# Shaping a minibinder for a Sorangium FAD-binding protein

The target is an FAD-binding FR-type domain-containing protein from Sorangium, possibly represented here by a single domain.

Target sequence: MAQGSAKIRIVHAEPLGHGARLLRVERADGAALGFAGGQYVIINTGVTLPGGKLAKRAYSLLSSDAEQRSVEIAVKRIGAGPGSNVLNDIAVGAELEWSGPWGKLRLPDGFSGRALVVATDTGITAALGIARGAAAAGAAQLDLVWLVESDDTFVSERFVRERLPERARLTVLGGFLPVGHPERPARACALVGDRARELAAGPYDATLCAGDGAVIYPLRDRLAALGAPEGSVLLESFFNNPLKKSA

Starting 90-residue minibinder: MLTKEEKEESAKTLAFFIKLLDSLPPDQKYMYFGDREFRFELIEFVEDYADDSIYKYLLKAQKELRKQAKNKEQKEDIDSLIEDIKKAKK

This is the structural model for those sequences.
Amino acid sequence: MAQGSAKIRIVHAEPLGHGARLLRVERADGAALGFAGGQYVIINTGVTLPGGKLAKRAYSLLSSDAEQRSVEIAVKRIGAGPGSNVLNDIAVGAELEWSGPWGKLRLPDGFSGRALVVATDTGITAALGIARGAAAAGAAQLDLVWLVESDDTFVSERFVRERLPERARLTVLGGFLPVGHPERPARACALVGDRARELAAGPYDATLCAGDGAVIYPLRDRLAALGAPEGSVLLESFFNNPLKKSA
Amino acid sequence: MLTKEEKEESAKTLAFFIKLLDSLPPDQKYMYFGDREFRFELIEFVEDYADDSIYKYLLKAQKELRKQAKNKEQKEDIDSLIEDIKKAKK
Repeated sequence: MAQGSAKIRIVHAEPLGHGARLLRVERADGAALGFAGGQYVIINTGVTLPGGKLAKRAYSLLSSDAEQRSVEIAVKRIGAGPGSNVLNDIAVGAELEWSGPWGKLRLPDGFSGRALVVATDTGITAALGIARGAAAAGAAQLDLVWLVESDDTFVSERFVRERLPERARLTVLGGFLPVGHPERPARACALVGDRARELAAGPYDATLCAGDGAVIYPLRDRLAALGAPEGSVLLESFFNNPLKKSA
Repeated sequence: MLTKEEKEESAKTLAFFIKLLDSLPPDQKYMYFGDREFRFELIEFVEDYADDSIYKYLLKAQKELRKQAKNKEQKEDIDSLIEDIKKAKK
């Protein structure tokens, strides 16, 4: 199957509030996407930025990987930049170039241990894909922690709970400080550290973190200090990767 | 065939990646390439802007970094990156 030149078609759209949408997409050729829960796609918005750069955006696949031909992404309406909100306003029936699946934020095949998934804000879309994926089905314990500033989230808590498998335990932790706040990383570490001890009798065998890089990188260090095994914590930042500033 | 403007953008992007690789301690290099924010940028660059010589350079650089990996996490990060570079070039 060709990558980067294939088309996906928007087959359904559902509003989610605050201009966000749940989009159901299918490859125009009818083929399977071939993704595993936790992976994302890159969609070419069709907008050309200054300098001739194509405006592409990454979206986590939040539907179950048991269904490979008709899959879902959630698109948050964000600030006013060229191409930023194309999918928020796109018509059903439209086709866009895409590539994927991409990403390594996944449970290993045959996973049977205890798993923790931590998401900040939009990271919940990756968490949904992980929890609904085949690799999560064998987990002895599957806990999700969603860090939010308030209950006014781009996808509702009800939206998330309705889609989670029965064995998944979602904890929504409010009082999480806004992006950029200097105490946000320490607050997240405190909230998650306390909850990890409360939710599990011992260290998780796998921990997957998605969202704000400024939060999830210190969080990995905190979880290691609490006994997470070496190499057991994976992360993918959507933004604010702290290593970007050191360059 | 890239336009003049696209060639200039490609050269800036490549220079940024080289500068980033040169400035980071070895352990942080692996974290950079394992992370979605930077992985997405590299995939996009390979898909749209890297000619064959840049593609071969990127692969060679990652294979050299792979030889230096000290643990399972680093090895897996670089192996997945090499696979992604190859997939994006297709």

The site spans target strands bearing Y40, I42, K53 to S60, E236 and S237, loops bearing W102 and F238 to N241, and helical segments bearing Y217, R220, L243 and K244. The binder meets it mainly through helices 2 and 3 and the loop between them.

All structures and binding effects here are computed and would need confirming by experiment. Each mutant is made from, and compared with, the reference: the best design so far, initially the starting sequence. Residues are the binder's unless identified as the target's.

## The rim of the interface

The E9Q and Q28R mutant's predicted binding parallels that of the reference, which stays in place. E9, in helix 1, only grazes target G51 and K53, while Q28, in helix 2, rests against target L243. Neither replacement keeps a steady contact, and the salt bridge from E73 to target R220 also disappears. These peripheral interactions seem to contribute little.

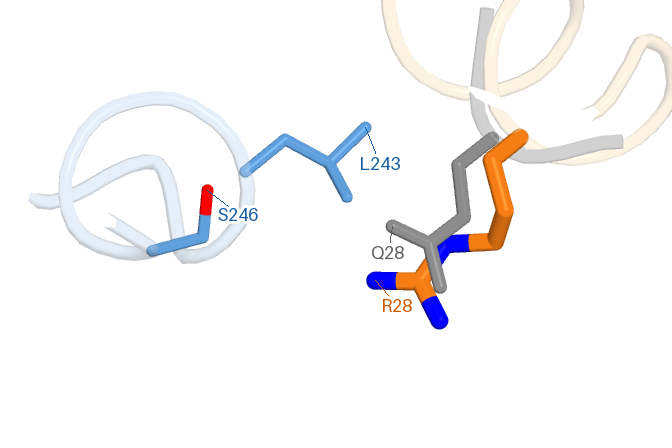
Q28R near target L243 and S246, with the old side chain gray, the new one orange and target residues blue. In every panel, a dashed line is a polar contact in that particular model; the text goes by what most predictions agree on, which may be fewer bonds.

With Y49D and K90Q, the binder's predicted hold loosens. Y49, in helix 3, lies against target K53 and hydrogen-bonds to the backbone of target L54. The short aspartate does neither, despite the attraction a nearby lysine might offer. Position 90, at the chain's end, goes from no steady contact to brushing target Q3. Losing the tyrosine is the likelier cause, although the substitutions are not separated.

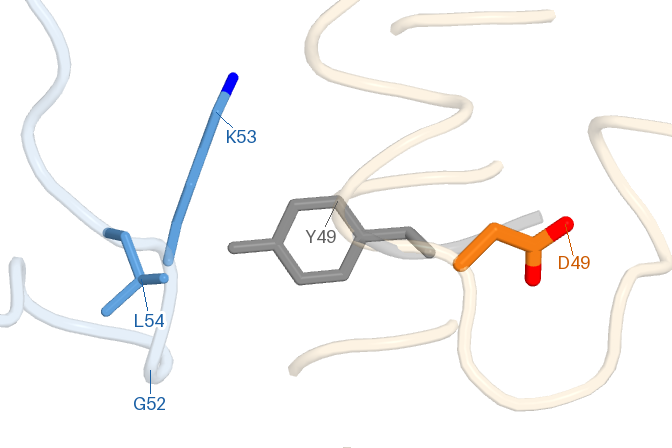
Y49D beside target G52, K53 and L54.

## The loop leading into helix 3

As for D35N, the mutant is predicted to bind more loosely. D35, in the loop, hydrogen-bonds to target Y217, S237 and N241, including the backbone of S237. Asparagine is nearly the same size but makes only glancing contact with them. It exchanges a charged oxygen acceptor for an NH2 donor, which probably suits this cluster of donors poorly.

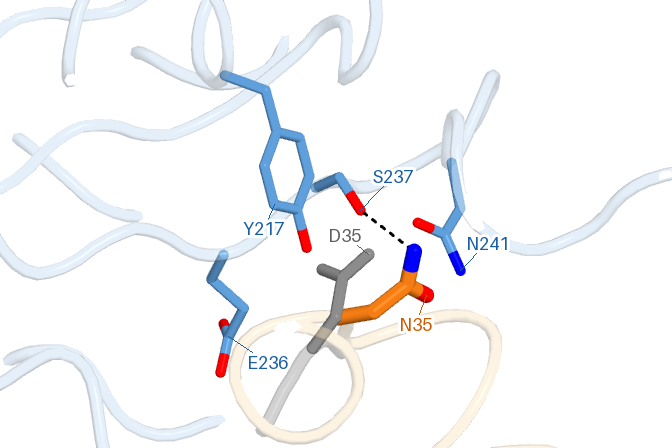
D35N among target Y217, E236, S237 and N241.

The D35Y mutant's predicted binding falls far below the reference's. Tyrosine lies against target Y217, S237 and N241 but reproduces none of the aspartate's hydrogen bonds, and F40 loses touch with target A58. Both results at position 35 suggest a need for a compact carboxylate, which added bulk cannot replace.

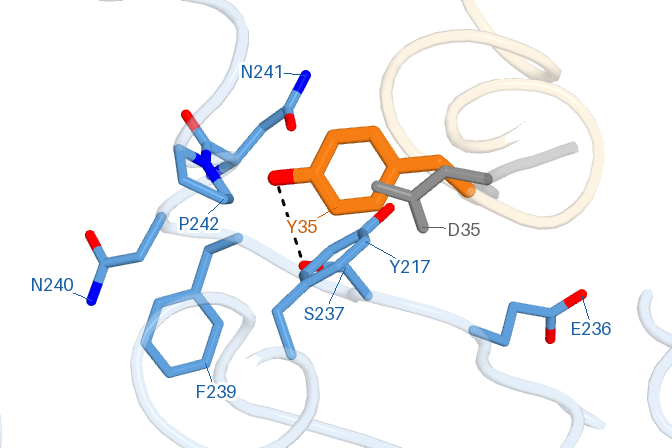
D35Y with target Y217, S237, N241 and their neighbours.

## Helix 3 and the flanking contacts

With R36Y and E41G, the predicted hold loosens greatly. In the reference, R36 stretches along target Y40, E236 and F238 and hydrogen-bonds to target S60 and the backbone of target A58. E41 forms a salt bridge with target K244. The mutant cannot be placed reliably on the target, so its contacts are unknown. A rigid ring may fit poorly where arginine lay, and glycine both removes a charge and tends to destabilize helices; either could be responsible.

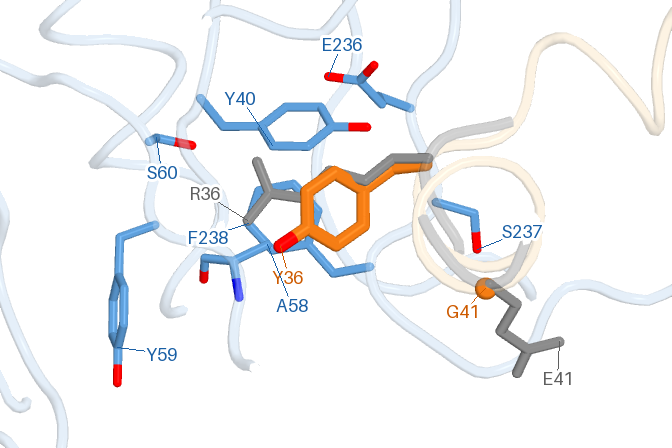
The R36Y and E41G mutant, with target Y40, A58, S60, E236 and F238.

Turning to E5D, the mutant is expected to bind much like the reference, which is retained. E5, in helix 1, touches target G51 in a loop. Aspartate keeps the charge but is one carbon shorter and scarcely reaches it. This edge contact appears dispensable.

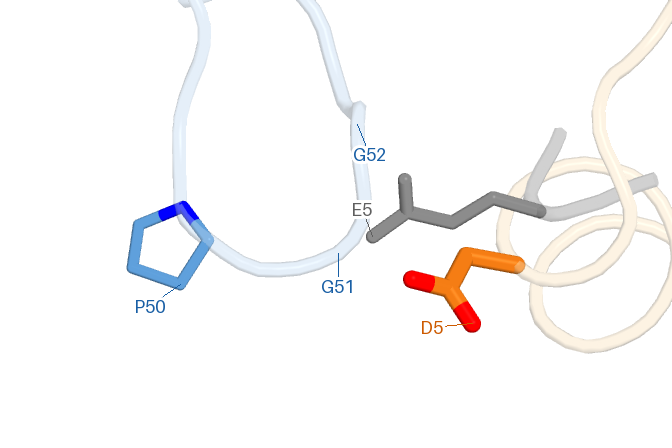
E5D beside target P50, G51 and G52.

The R36L and F38Y mutant underperforms the reference in predicted binding. Leucine still lies against target Y40, E236 and F238 but cannot hydrogen-bond to target A58 or S60. At position 38, tyrosine loses the phenylalanine's contacts with target N241 and K244. The missing polar tip of arginine is a plausible cause, but the change at 38 may share the cost.

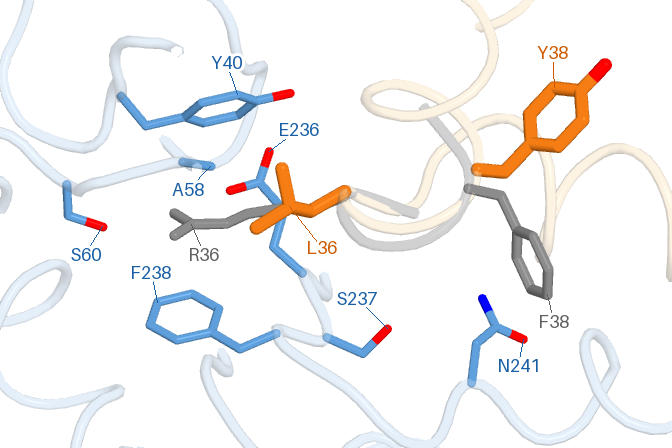
R36L and F38Y, with target Y40, A58, S60, F238 and N241.

With L24P and E47D, the predicted hold is essentially unchanged, and the reference stands. Loop residue L24 only skims target L243 and S246, so proline has little contact to lose. In helix 3, D47 preserves the salt bridge that E47 makes with target K56 but drops the hydrogen bond to target S99. Charge may matter more than reach here.

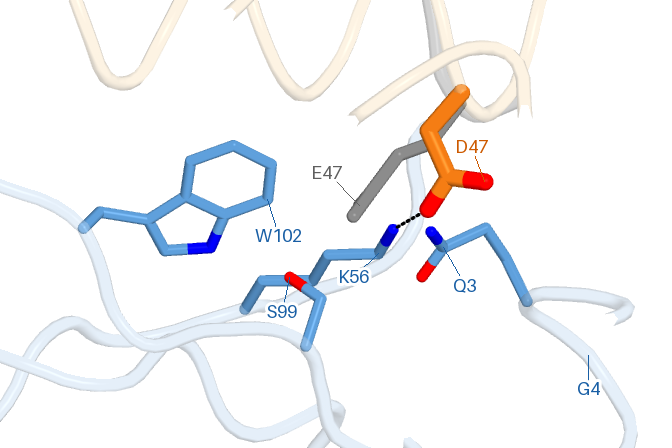
E47D near target K56, S99 and W102.

In the case of E37S, modelled binding is about as tight as before, and the substitution is not kept. E37 lies against target F239, forms a salt bridge with target K244 and hydrogen-bonds to the backbone of target N240 and N241. Serine gives these up but retains the main-chain hydrogen bond with target S237 and makes its own bonds to target S237 and N241. A small polar residue apparently compensates through a different arrangement.

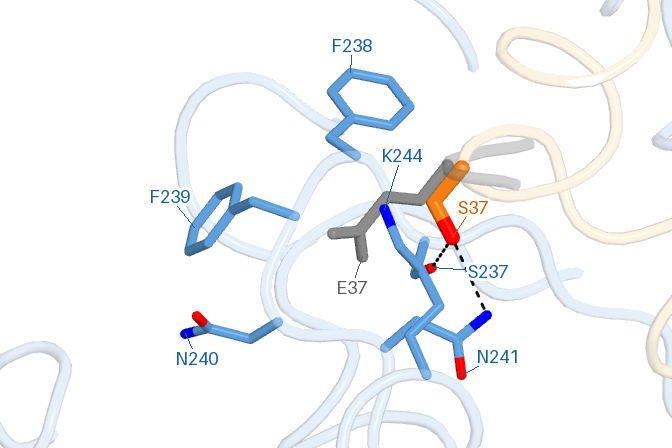
E37S beside the target segment from S237 to N241, and K244.

## The face of helix 3 toward target Y40

The R39Q mutant's predicted binding outperforms the reference's. R39 hardly reaches target Y40, whereas glutamine hydrogen-bonds to it, and E37 gains contact with target F238. In several earlier mutants R39 also sits close to the like-charged target K104. A neutral amide may therefore help both by forming a bond and by avoiding repulsion. R39Q is carried forward in the new reference.

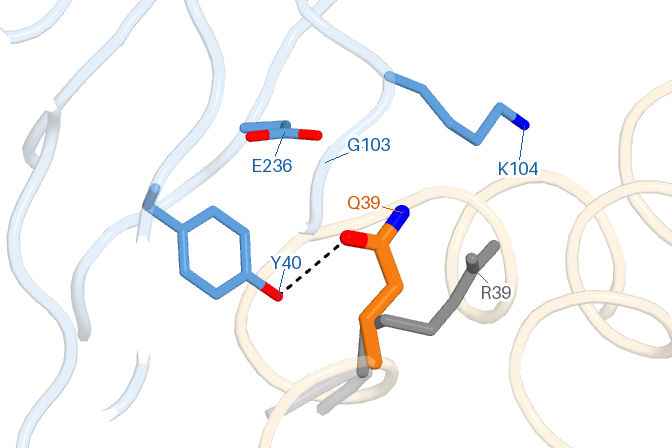
R39Q with target Y40, G103, K104 and E236.

With R36Q, the predicted hold loosens. Glutamine keeps the contacts with target Y40, E236 and F238 but loses the hydrogen bond to target S60, just as leucine does. Because this substitution comes alone, it shows that position 36 matters in its own right. Arginine's long reach and charged, hydrogen-donating tip are probably what the site favors.

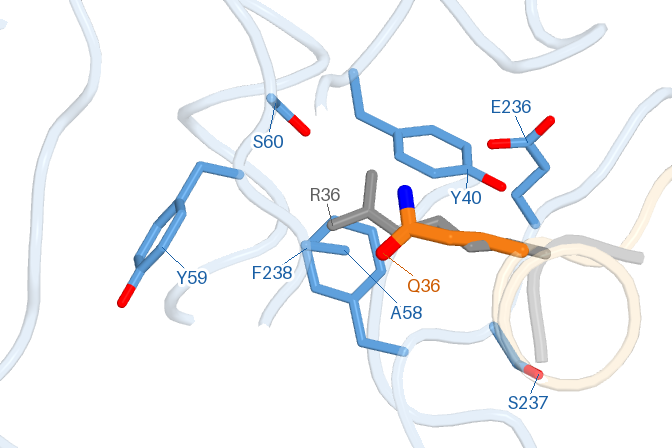
R36Q near target Y40, S60, E236 and F238.

As for E37Y, the mutant is computed to bind more loosely. In the current reference, E37 hydrogen-bonds to target S237 and the backbone of target N240 and N241. Tyrosine keeps a main-chain link to target S237, lies along target F239 and N241, and bonds to target K244, but loses the bonds to the N240 and N241 backbone. Since serine is tolerated without those bonds, the ring's bulk is the likelier problem.

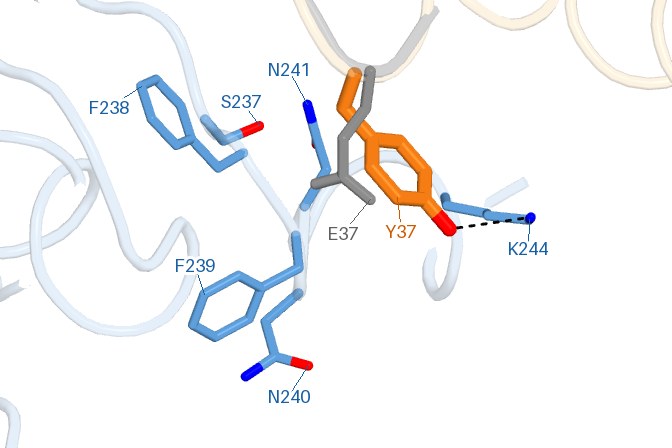
E37Y beside target S237, F239, N240, N241 and K244.

The Q39L mutant's predicted binding drops far below the reference's. Leucine cannot make the glutamine's hydrogen bond to target Y40, and no dependable bound arrangement emerges. The starting arginine also lacks that bond yet allows a defined complex, so its loss is unlikely to be the whole explanation. A branched, nonpolar side chain may be ill suited to these polar surroundings.

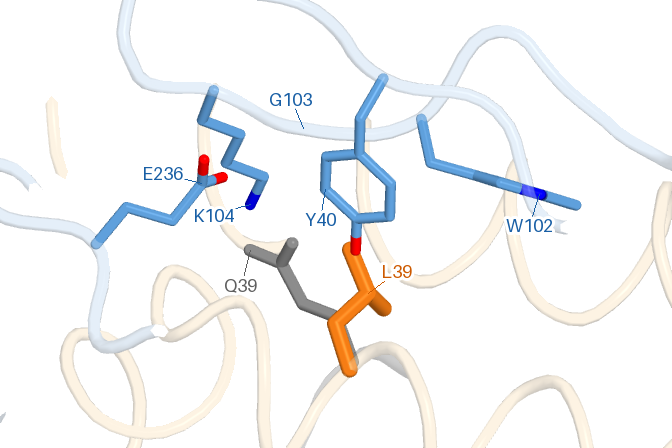
Q39L with target Y40, W102, G103, K104 and E236.

## Nonpolar surfaces along helices 2 and 3

With S23R and F40I, the predicted hold loosens. F40, in helix 3, covers target I42, K56, R57 and A58. Isoleucine reaches only the first pair, and the binder shifts on the target, drawing Y32 away from target N241, L243 and K244. In helix 1, arginine loses the faint contact S23 has with target S246 and A247. The smaller surface at position 40 is the more plausible cause, though it is not isolated here.

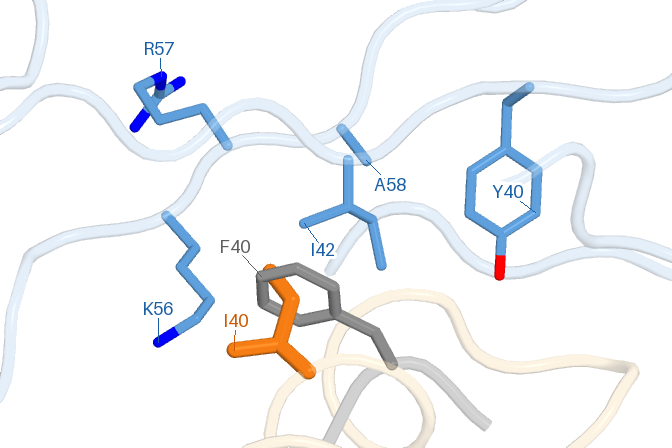
F40I over target Y40, I42, K56, R57 and A58.

Turning to Y32E, the mutant is predicted to bind more loosely. Y32, in helix 2, lies against target N241, L243 and K244. Glutamate keeps contact with target L243 and gains a hydrogen bond to target Y217 and a salt bridge with target R220, while D35 and F40 lose some of their packing. The new bonds may not repay the cost of stripping water from a charge beside a leucine.

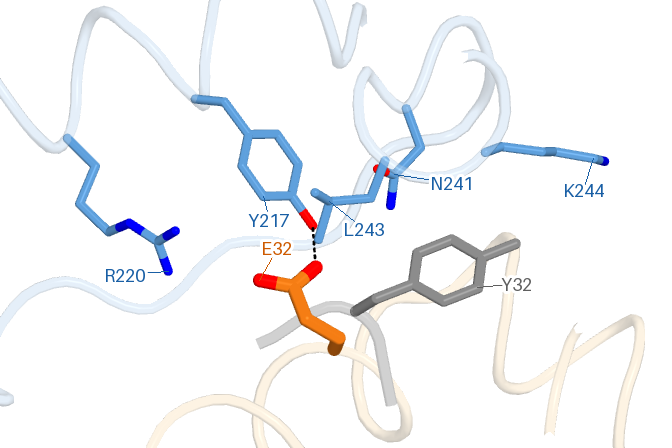
Y32E among target Y217, R220, N241, L243 and K244.

The F40E mutant underperforms the reference in predicted binding. Glutamate touches target I42 and A58 but loses target K56 and R57, forming no salt bridge with either. This single substitution supports the inference from F40I: the patch seems to favor a broad nonpolar ring, even with positive residues nearby.

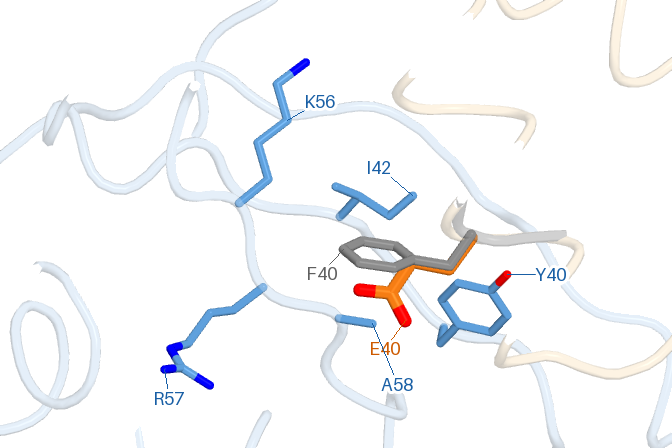
F40E against target I42, K56, R57 and A58.

With Y32L and E44V, the predicted hold tightens. Leucine at 32 gives up the tyrosine's contacts with target N241 and K244 but stays against target L243. In helix 3, valine sacrifices the salt bridge from E44 to target K53, remains against target K56 and adds contact with target I42, next to F40 and I43. Both place nonpolar side chains against nonpolar partners, a plausible source of the gain, although neither can be credited alone. Both join R39Q in the new reference.

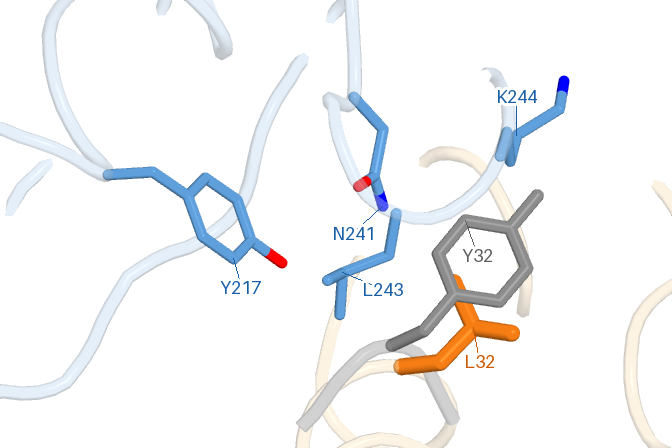
Y32L with target Y217, N241, L243 and K244.

In the case of L32Q, the mutant is expected to bind more loosely, so leucine stays. Glutamine still touches target L243 and adds a hydrogen bond to target N241. As with glutamate at this position, extra polar bonding brings no net benefit, suggesting that target L243 is better served by a nonpolar neighbour.

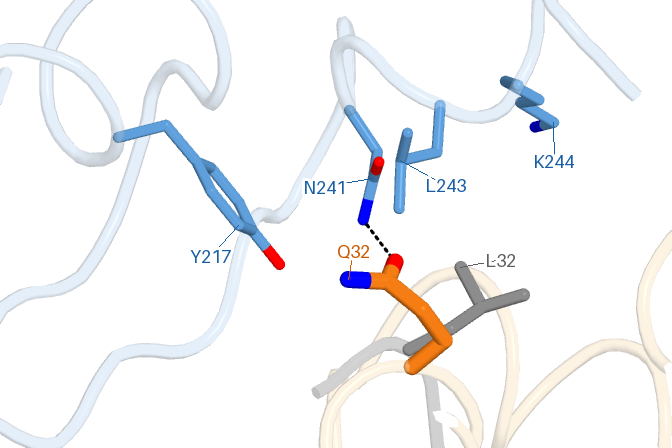
L32Q beside target Y217, N241, L243 and K244.

## The resulting design

The best design carries Y32L, R39Q and E44V. It is predicted to bind far better than the starting sequence, and its interface is modelled with confidence.

Final sequence: MLTKEEKEESAKTLAFFIKLLDSLPPDQKYMLFGDREFQFELIVFVEDYADDSIYKYLLKAQKELRKQAKNKEQKEDIDSLIEDIKKAKK

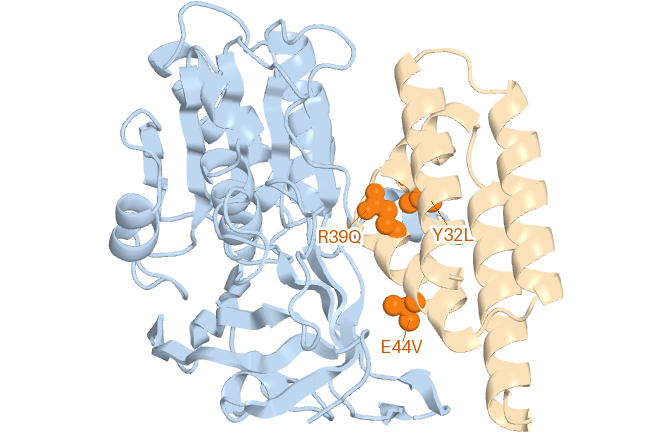
The whole final complex, with the target pale blue, the binder pale orange and the side chains that differ from the start shown as orange spheres.

## What the target favors

The predictions favor a precise polar centre: aspartate at 35 for target Y217, S237 and N241, arginine at 36 reaching target S60, and glutamine at 39 for target Y40. Position 37 accepts glutamate or serine.

Around this centre they favor nonpolar contact: phenylalanine at 40 across target I42 and K56 to A58, and leucine at 32 against target L243. Valine at 44 adds contact with target I42, though it is tested only together with Y32L. Tyrosine at 49 and an acidic residue at 47, facing target K53 and K56 respectively, appear worth keeping, on evidence from paired substitutions. Rim positions 5, 9, 24 and 28 tolerate the changes tried.

The modelled results argue against bulky rings at 35 and 37, shorter neutral residues at 36, leucine at 39, and glutamate or glutamine at 32. Even a new salt bridge or hydrogen bond can accompany weaker predicted binding when a polar group takes a place better suited to a nonpolar one.